Client: Which surface of the target does my nanobody cover? The target is a cupin domain from Actinomycetes: MGRRISGGNSLEIWRLRLPPNTSVEGVPHAPGTNEHLLVAAGRLTAGPTNDPRELAAGDLLAFAGDAPHTYRTTKTAADVTVVIASPVQT

The starting nanobody is: QVQLVESGGGSVQAGGSLRLSCAASGYTGSRLEIGWFRQAPGKEREGVAALQWSLGLRYYADSVKGRFTVSLDNAKNTVYLQMNSLKPEDTALYYCAAQPEGSIPDVAWEGFDYWGQGTQVTVSA

Modelled complex:
């Protein structure tokens, strides 16, 4: 989607559409990275692999993106906006 | 022109393991959005496991989660499907498929335009 550097962080903004009945594993991003999920539609379970949370449309979850993380749908698809905030390395 | 060549199929008893390989060539970028699909006799082709590079994601159909692992060897431009704890219902023709370069990244079982010839996996009881 897009990338912007602001306040000493690189920001990546993605629209991610998840089909039903799908399990997703995210590898850790760079150290110090934070991930924000805004659910635009549907329902999913997402977050750190050890502590995922149930989310529905309109919910926002923030978690440390530099550890293993997951997204999972069941009978409904989900549409999320993902913001990855990573420290700028200079 | 993207070209995909599968290997590693065969016959195995239930509970066994196989590793499928997909060698990819004919592309200009360093990343390739590759997925594994399968089609059993009398059934529709279904997505099994795939890689999404932009967010570092690996994704799986519920039916294979925990048993199958997709991975990449960058040095060989080869994607692997490690299949463990195989069941007779995993018997199918397995395809490697790739999205065109420049595709908008997503978690999808659609948009795969390049296909290998398939490799047969047969799991006996």
């Amino acid at each position: 989607m897009g990338r912007r550097i602001s306040g000493g962080n690189s920001l990546e903004i993605w629209r991610l559409r998840l089909p039903p009945n799908t399990s997703v594993e995210g590898v850790p991003h760079a150290p110090g990275t934070n991930e924000h999920l805004l659910v635009a539609a549907g329902r999913l379970t997402a977050g750190p692999t050890n502590d995922p949370r149930e989310l529905a449309a309109g919910d926002l979850l923030a978690f440390a993106g530099d550890a293993p993380h997951t997204y999972r749908t069941t009978k409904t698809a989900a549409d999320v906006t993902v913001v990855i905030a990573s420290p700028v390395q200079t | 022109q993207v070209q995909l060549v599968e290997s590693g199929g065969g016959s195995v008893q239930a509970g066994g393991s196989l590793r499928l390989s997909c060698a990819a060539s004919g592309y200009t970028g360093s990343r390739l959005e590759i997925g594994w699909f399968r089609q059993a006799p009398g059934k529709e082709r279904e997505g099994v496991a795939a890689l999404q590079w932009s967010l570092g994601l690996r994704y799986y159909a519920d039916s294979v989660k925990g048993r199958f692992t997709v991975s990449l060897d960058n040095a060989k431009n080869t994607v692997y499907l490690q299949m463990n704890s195989l069941k007779p219902e995993d018997t199918a023709l397995y395809y490697c498929a790739a999205q065109p370069e420049g595709s908008i990244p997503d978690v999808a079982w659609e948009g795969f335009d390049y296909w290998g010839q398939g490799t047969q996996v047969t799991v006996s009881a």

Consultant: It covers a patch of strands and loops, mainly from the target's Trp14 to Val27, using its CDR2 and CDR3 loops and some neighbouring framework. All structures and binding outcomes here come from prediction, not measurement. Numbering is sequential along each chain, with no antibody scheme. Mutated residues are always the nanobody's, and their contact partners the target's. Each variant is compared with the template, the best design so far.

Client: How does Val107→Met + Trp109→Glu fare? Both sit in CDR3 against the target's Pro19, and Val107 also touches Leu16 and Leu18.

Consultant: It brings a large predicted loss. No reliable binding arrangement emerges. A longer side chain at 107 may fit poorly, but the mutations cannot be judged separately.

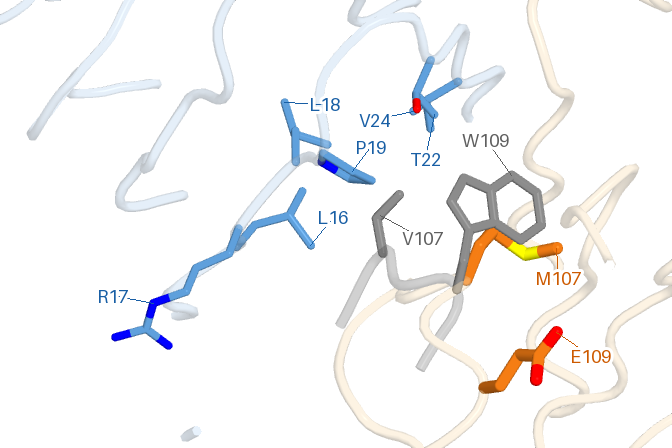
Val107→Met + Trp109→Glu, overlaid on the template's pose near the target's Leu16, Leu18 and Pro19, with old side chains gray, new ones orange and target residues blue. In every panel, a dashed line is a polar contact in that particular model; the text follows the consensus of the predictions, so the two can differ.

Client: What about Tyr59→Glu + Asp106→Asn? In CDR2, Tyr59 lies against Thr22 and Val24. In CDR3, Asp106 contacts Arg17 and hydrogen-bonds to its backbone.

Consultant: That ranks far lower, and its placement is uncertain. Losing an aromatic ring could matter, as could removing a negative charge beside an arginine.

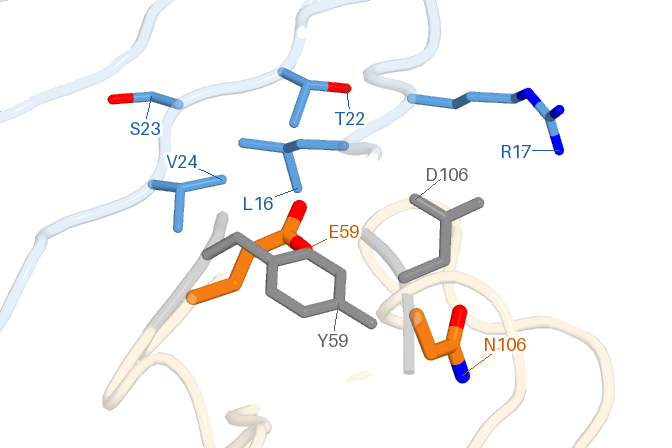
Tyr59→Glu + Asp106→Asn near the target's Arg17, Thr22 and Val24.

Client: And Ser54→Arg + Pro105→Phe + Trp109→Glu? Ser54 in CDR2 and Pro105 in CDR3 both touch Trp14, while Trp109 touches Pro19.

Consultant: Predicted affinity increases, and all three enter the template. Arg54 keeps Trp14 and forms a salt bridge with Glu12. Phe105 nestles against Leu16, Leu18 and Val24, with backbone hydrogen bonds to Arg15 and Arg17. Glu109 has no lasting partner. The nanobody shifts, bringing its Arg31 to Glu12 and Trp14 and its Gln52 to Trp14, while its Tyr60 leaves Ser23 and Glu25, and its Leu55 leaves Leu16.

Unlike proline, phenylalanine has a backbone NH to donate, and its ring suits a hydrophobic patch. That and the charge pairing plausibly help, though neither is isolated.

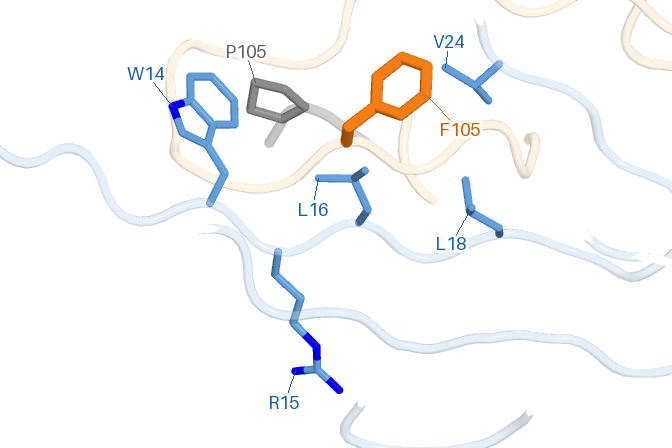
Pro105→Phe beside the target's Trp14, Arg15, Leu16, Leu18 and Val24.

Client: Next is Tyr59→His + Ile104→Tyr + Val107→Met. Tyr59 now touches Thr22, Ile104 in CDR3 touches Arg17, and Val107 touches Pro19.

Consultant: Together they are predicted to be very harmful. His59 keeps Thr22 and bonds to the Ser23 backbone, but Tyr104 only grazes Arg17 and Met107 loses its hold. The nanobody's backbone bonds from 103 and 105 to Arg15 disappear, as does its Arg31 salt bridge. The bulkier residues may displace CDR3.

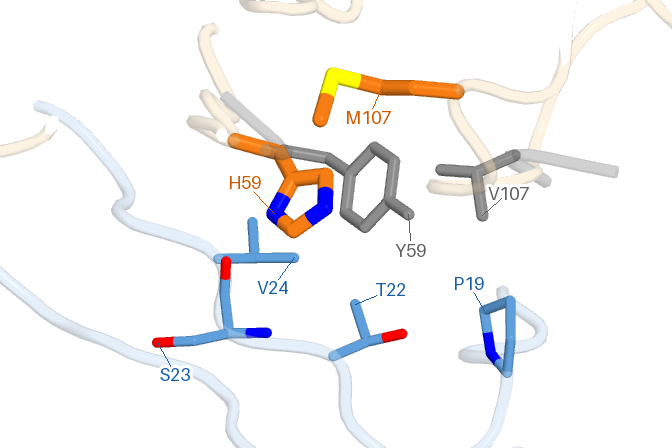
Tyr59→His and Val107→Met near the target's Pro19, Thr22 and Ser23.

Client: What happens with Arg54→Tyr + Leu55→Ile + Val107→Lys? Arg54 pairs with Glu12, both it and Leu55 touch Trp14, and Val107 meets Pro19.

Consultant: Predicted affinity drops sharply. The model finds no dependable fit. Tyrosine cannot form the salt bridge, and lysine brings charge to a nonpolar contact, so either could contribute.

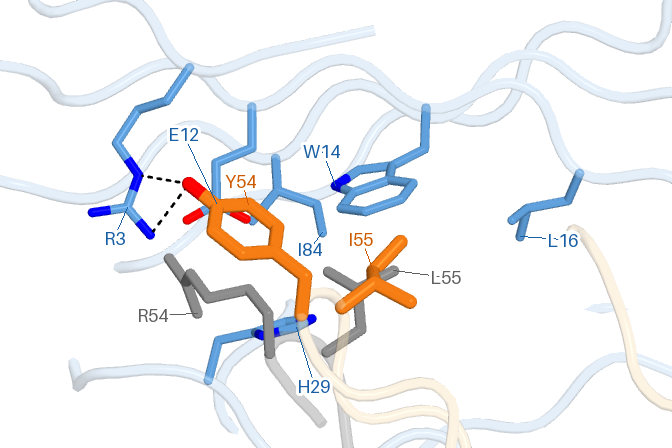
Leu55→Ile and Arg54→Tyr near the target's Glu12, Trp14 and Leu16.

Client: Consider Leu55→Val + Leu57→Gln + Tyr59→Arg, all in CDR2. Leu55 touches Trp14, Leu57 touches Leu16, Val24 and Tyr71, and Tyr59 touches Thr22.

Consultant: This ranks much lower. With the pose unresolved, I can only infer that shrinking one hydrophobic side chain and making its neighbours more polar weakens the packing.

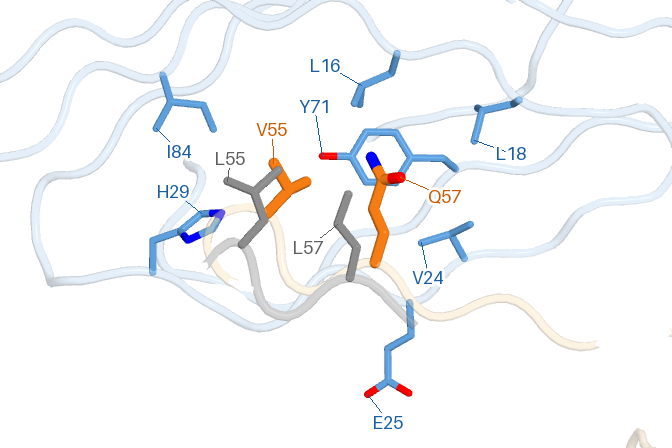
Leu57→Gln and Leu55→Val near the target's Leu16, Val24 and Tyr71.

Client: How about Arg58→Pro + Tyr59→Met + Ser103→Asn? Arg58 in CDR2 bonds backbone to backbone with Glu25, as Ser103 in CDR3 does with Arg15. Tyr59 rests on Thr22.

Consultant: The predicted loss is large, and no convincing complex forms. Proline lacks the NH used in strand pairing, making it one suspect.

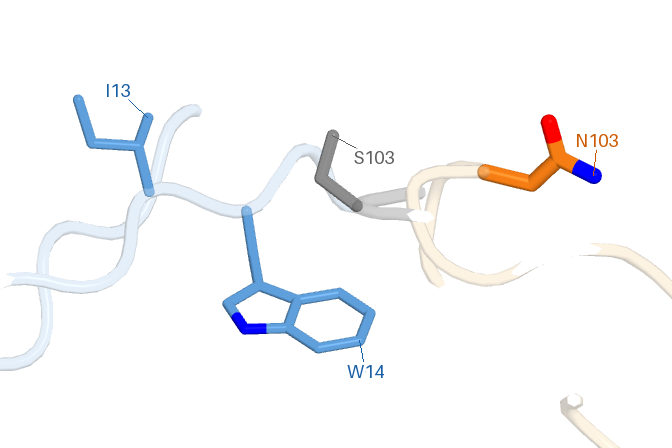
Ser103→Asn, overlaid on the template's pose near the target's Ile13 and Trp14.

Client: And Arg31→Lys + Gly56→Val + Asp106→Ala? Arg31 in CDR1 touches Trp14 and pairs with Glu12. Gly56 in CDR2 bonds to the Val27 backbone, and Asp106 has a salt bridge to Arg17.

Consultant: It ranks far below the template, with no clear binding position. Valine may not tolerate a backbone shape open to glycine, and alanine cannot pair with arginine.

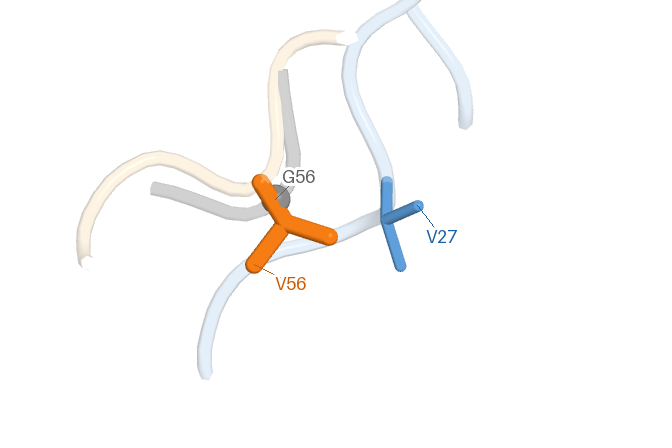
Gly56→Val beside the target's Val27.

Client: What of Leu55→Met + Gln99→Leu? Leu55 lies on Trp14, while Gln99 in CDR3 has no regular contact.

Consultant: The pair is predicted to be helpful, and both carry forward. Met55 retains Trp14 and reaches Val82 and Ile84, while Leu99 stays off the target. Methionine's longer, flexible chain probably fills this hydrophobic area better, though an indirect effect of Leu99 remains possible.

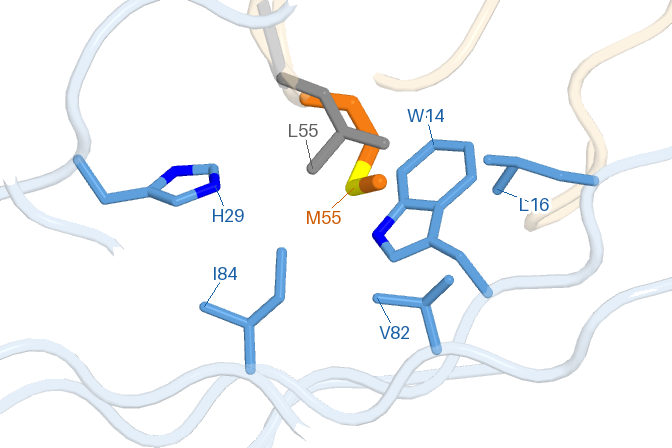
Leu55→Met among the target's Trp14, Val82 and Ile84.

Client: Now Gln52→Met + Arg58→Lys + Ile104→Gln. Gln52 in CDR2 touches Trp14, Arg58 bonds to the Glu25 backbone, and Ile104 skims Trp14, Arg15 and Arg17.

Consultant: Predicted affinity decreases greatly. Lys58 keeps the backbone bond and Gln104 contacts Arg15, but Met52 leaves Trp14. The nanobody's Arg54 also loses its salt bridge and its Met55 loses Ile84, suggesting that this end of CDR2 loosens.

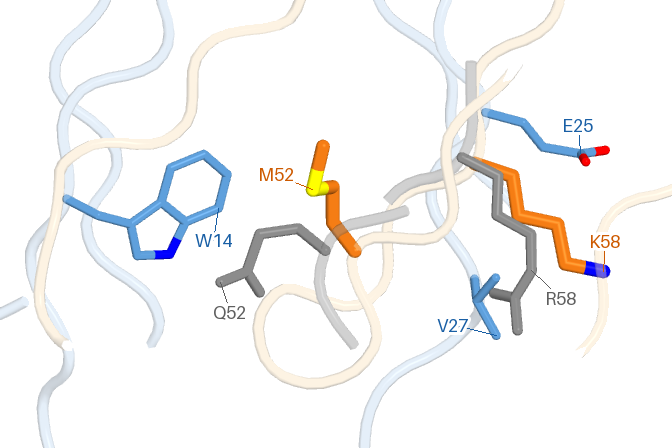
Arg58→Lys and Gln52→Met near the target's Trp14, Glu25 and Val27.

Client: How does Arg58→Asn + Ser103→Lys + Phe105→Ser do? Arg58 bonds to Glu25. Ser103 contacts Met1, Trp14 and the Arg15 backbone. Phe105 covers Leu16, Leu18 and Val24 and bonds to Arg15 and Arg17.

Consultant: It is a heavy predicted loss, leaving no trustworthy pose. Serine cannot cover the ring's hydrophobic patch, and lysine may crowd position 103.

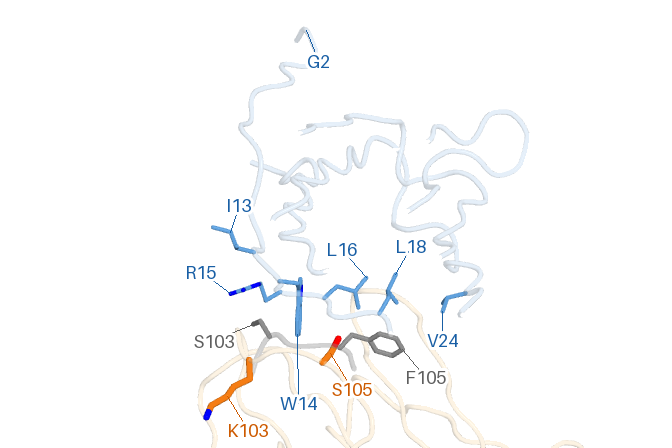
Phe105→Ser and Ser103→Lys near the target's Trp14, Leu16, Leu18 and Val24.

Client: And Gln52→Trp + Arg58→Asn + Val107→Leu? The old residues meet Trp14, the Glu25 backbone and Pro19, respectively.

Consultant: That ranks far lower. Leu107 keeps Pro19 and adds Leu18 and a backbone bond to Arg17, while Asn58 still bonds to Glu25. But Trp52 merely brushes Leu16, and the nanobody's Met55, Leu57 and Phe105 lose Ile84, Leu16 and Val24, respectively. The extra bulk may unseat the central packing.

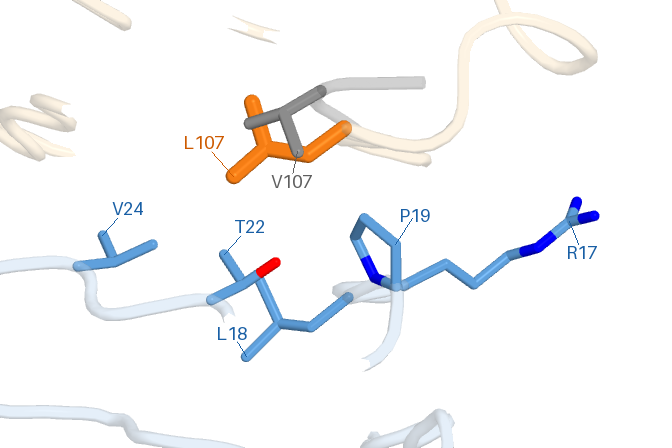
Val107→Leu beside the target's Arg17, Leu18 and Pro19.

Client: What about Leu57→Pro + Tyr59→Asp + Ser103→Asp? Leu57 sits against Leu16, Val24 and Tyr71, Tyr59 against Thr22, and Ser103 against Met1, Trp14 and the Arg15 backbone.

Consultant: These are predicted to be strongly harmful. The complex is too uncertain to read. Proline may distort CDR2, and aspartates are costly to bury.

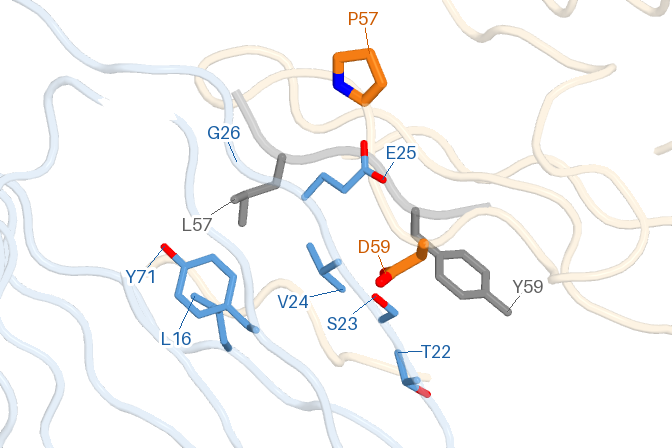
Leu57→Pro and Tyr59→Asp, overlaid on the template's pose near the target's Leu16, Thr22, Val24 and Tyr71.

Client: Take Gly56→Ser + Leu57→Phe + Phe105→Leu. Gly56 bonds to Val27, while Leu57 and Phe105 share Leu16 and Val24.

Consultant: Predicted affinity falls steeply, and no pose is convincing. Both swapped side chains remain hydrophobic, so shape may matter, or losing the glycine may be enough.

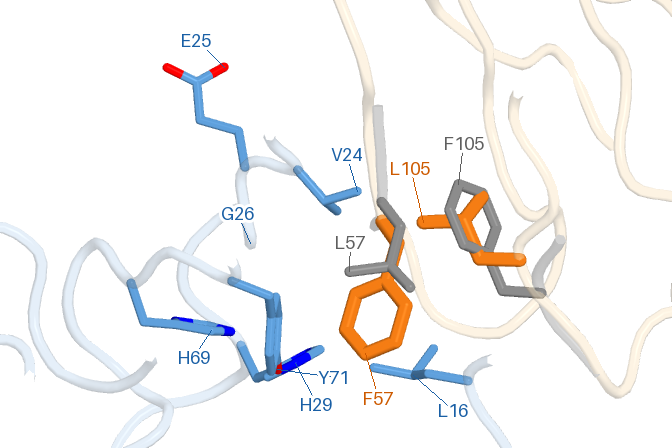
Leu57→Phe and Phe105→Leu near the target's Leu16, Val24 and Tyr71.

Client: And Met55→Val + Gly102→Ile + Ile104→Glu? Met55 touches Trp14, Val82 and Ile84. In CDR3, Gly102 grazes Trp14, and Ile104 grazes Trp14, Arg15 and Arg17.

Consultant: It ranks lower, though less drastically. Val55 keeps Trp14 and Ile84 but misses Val82. Ile102 finds no partner, and Glu104 only skims the arginines. The nanobody's Phe105 loses Leu16 and its Asp106 loses the salt bridge, so both loops probably fit less closely.

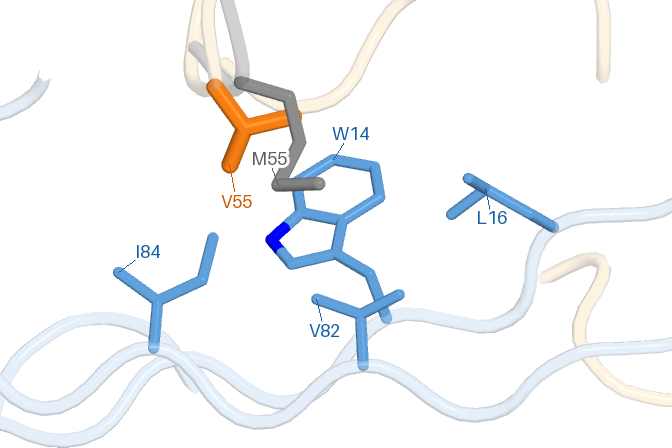
Met55→Val among the target's Trp14, Val82 and Ile84.

Client: How is Arg31→Leu + Arg54→Asn? Arg31 now touches Trp14 only lightly, while Arg54 lies against it and pairs with Glu12.

Consultant: The result is a large predicted loss. Leu31 makes no lasting contact, and Asn54 keeps Trp14 without the salt bridge. The nanobody's Met55 gains Leu16, but removing both positive charges near Glu12 likely outweighs that.

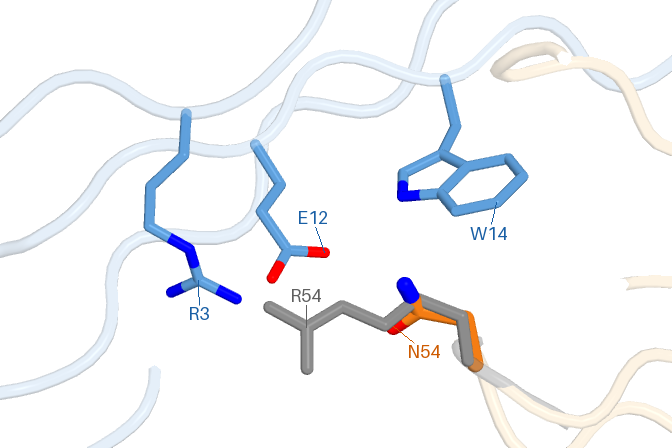
Arg54→Asn near the target's Glu12 and Trp14.

Client: What about Arg31→Leu + Arg54→Thr + Met55→Glu? All three old residues border Trp14, with Arg54 also reaching Glu12, and Met55 reaching Val82 and Ile84.

Consultant: This ranks much lower, without a settled pose. It removes the same arginines and puts an acid at a hydrophobic site, probably an added cost.

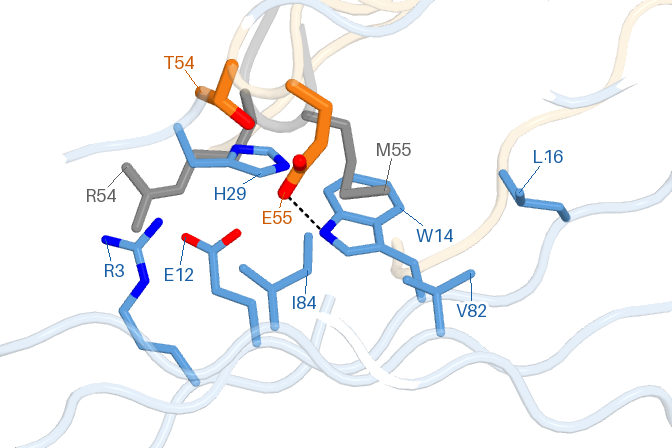
Met55→Glu and Arg54→Thr near the target's Glu12, Trp14, Val82 and Ile84.

Client: Then Gln52→Ile + Met55→Leu + Ile104→Val? Gln52 touches Trp14, Met55 spans Trp14, Val82 and Ile84, and Ile104 brushes Trp14, Arg15 and Arg17.

Consultant: Predicted affinity decreases markedly. Ile52 leaves the target, Leu55 keeps only Trp14, and Val104 meets Arg15. CDR3 picks up some contacts, but the nanobody's Arg54 loses its salt bridge and its Phe105 loses Val24. As with the other replacements at 52, the packing around Trp14 seems disturbed.

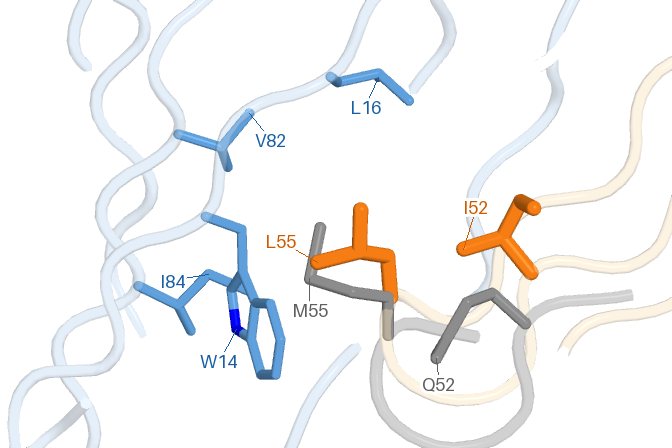
Met55→Leu and Gln52→Ile near the target's Trp14, Val82 and Ile84.

Client: And Arg58→Tyr + Ser103→Gly + Gly111→Ala? Arg58 bonds to the Glu25 backbone, and Ser103 contacts Met1, Trp14 and the Arg15 backbone. Gly111 in CDR3 has no regular partner.

Consultant: This is a predicted gain, and all three are kept. Tyr58 preserves its backbone bond and lays its ring against Val27. Gly103 keeps only the Arg15 bond, and Ala111 stays off the target. The nanobody's Met55 gains Leu16, while its Asp106 loses the salt bridge. Added packing and an uncrowded position 103 may help, but the credit cannot be divided.

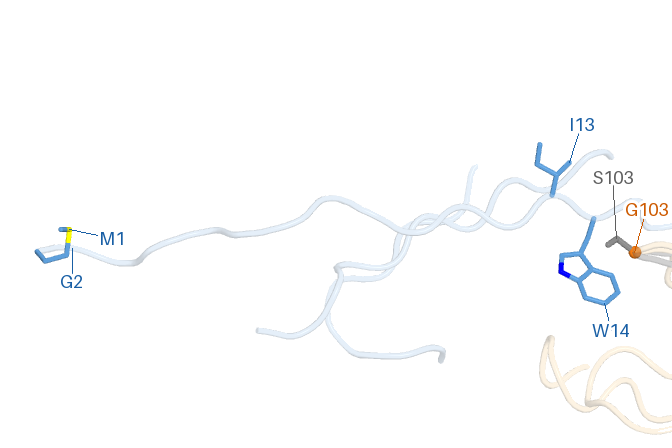
Ser103→Gly near the target's Met1, Ile13 and Trp14.

Client: Which design comes out best overall?

Consultant: That one, which ranks far above the start and has a confidently predicted interface: QVQLVESGGGSVQAGGSLRLSCAASGYTGSRLEIGWFRQAPGKEREGVAALQWRMGLYYYADSVKGRFTVSLDNAKNTVYLQMNSLKPEDTALYYCAALPEGGIFDVAEEAFDYWGQGTQVTVSA

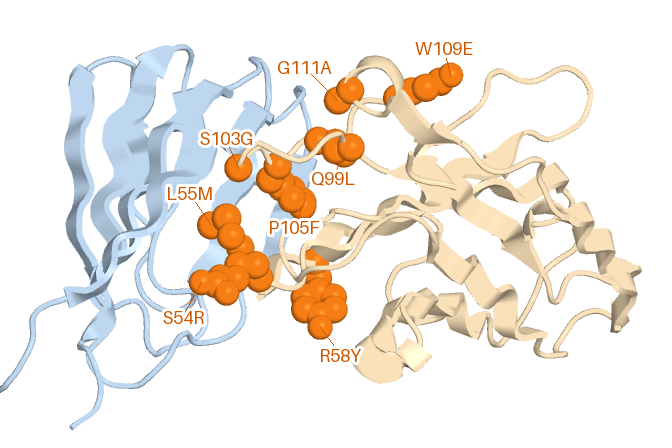
The final complex, with the target pale blue, the binder pale orange and side chains that differ from the start as orange spheres.

Client: What does this target want from a binder?

Consultant: The predictions favor backbone pairing on both sides of a hydrophobic centre. The nanobody's Gly56 and Tyr58 bond to the target's Val27 and Glu25, and its Gly103 and Phe105 to Arg15 and Arg17. Between them, flexible Met55, aliphatic Leu57 and aromatic Phe105 cover the target's Trp14, Leu16, Leu18, Val24, Tyr71 and Ile84.

Around that centre, they favor a long, positive side chain at 54 for the target's Glu12, Gln52 and Arg31 beside Trp14, tyrosines at 58 and 59 against Val27 and Thr22, Ile104 and Asp106 by Arg17, and a compact valine at 107 against Pro19.

They disfavor charged or polar groups in the hydrophobic centre, proline at 57 or 58, larger side chains at 56, 103 or 107, and loss of the Glu12 salt bridge. Because the mutations come in groups, each single-position preference remains an inference.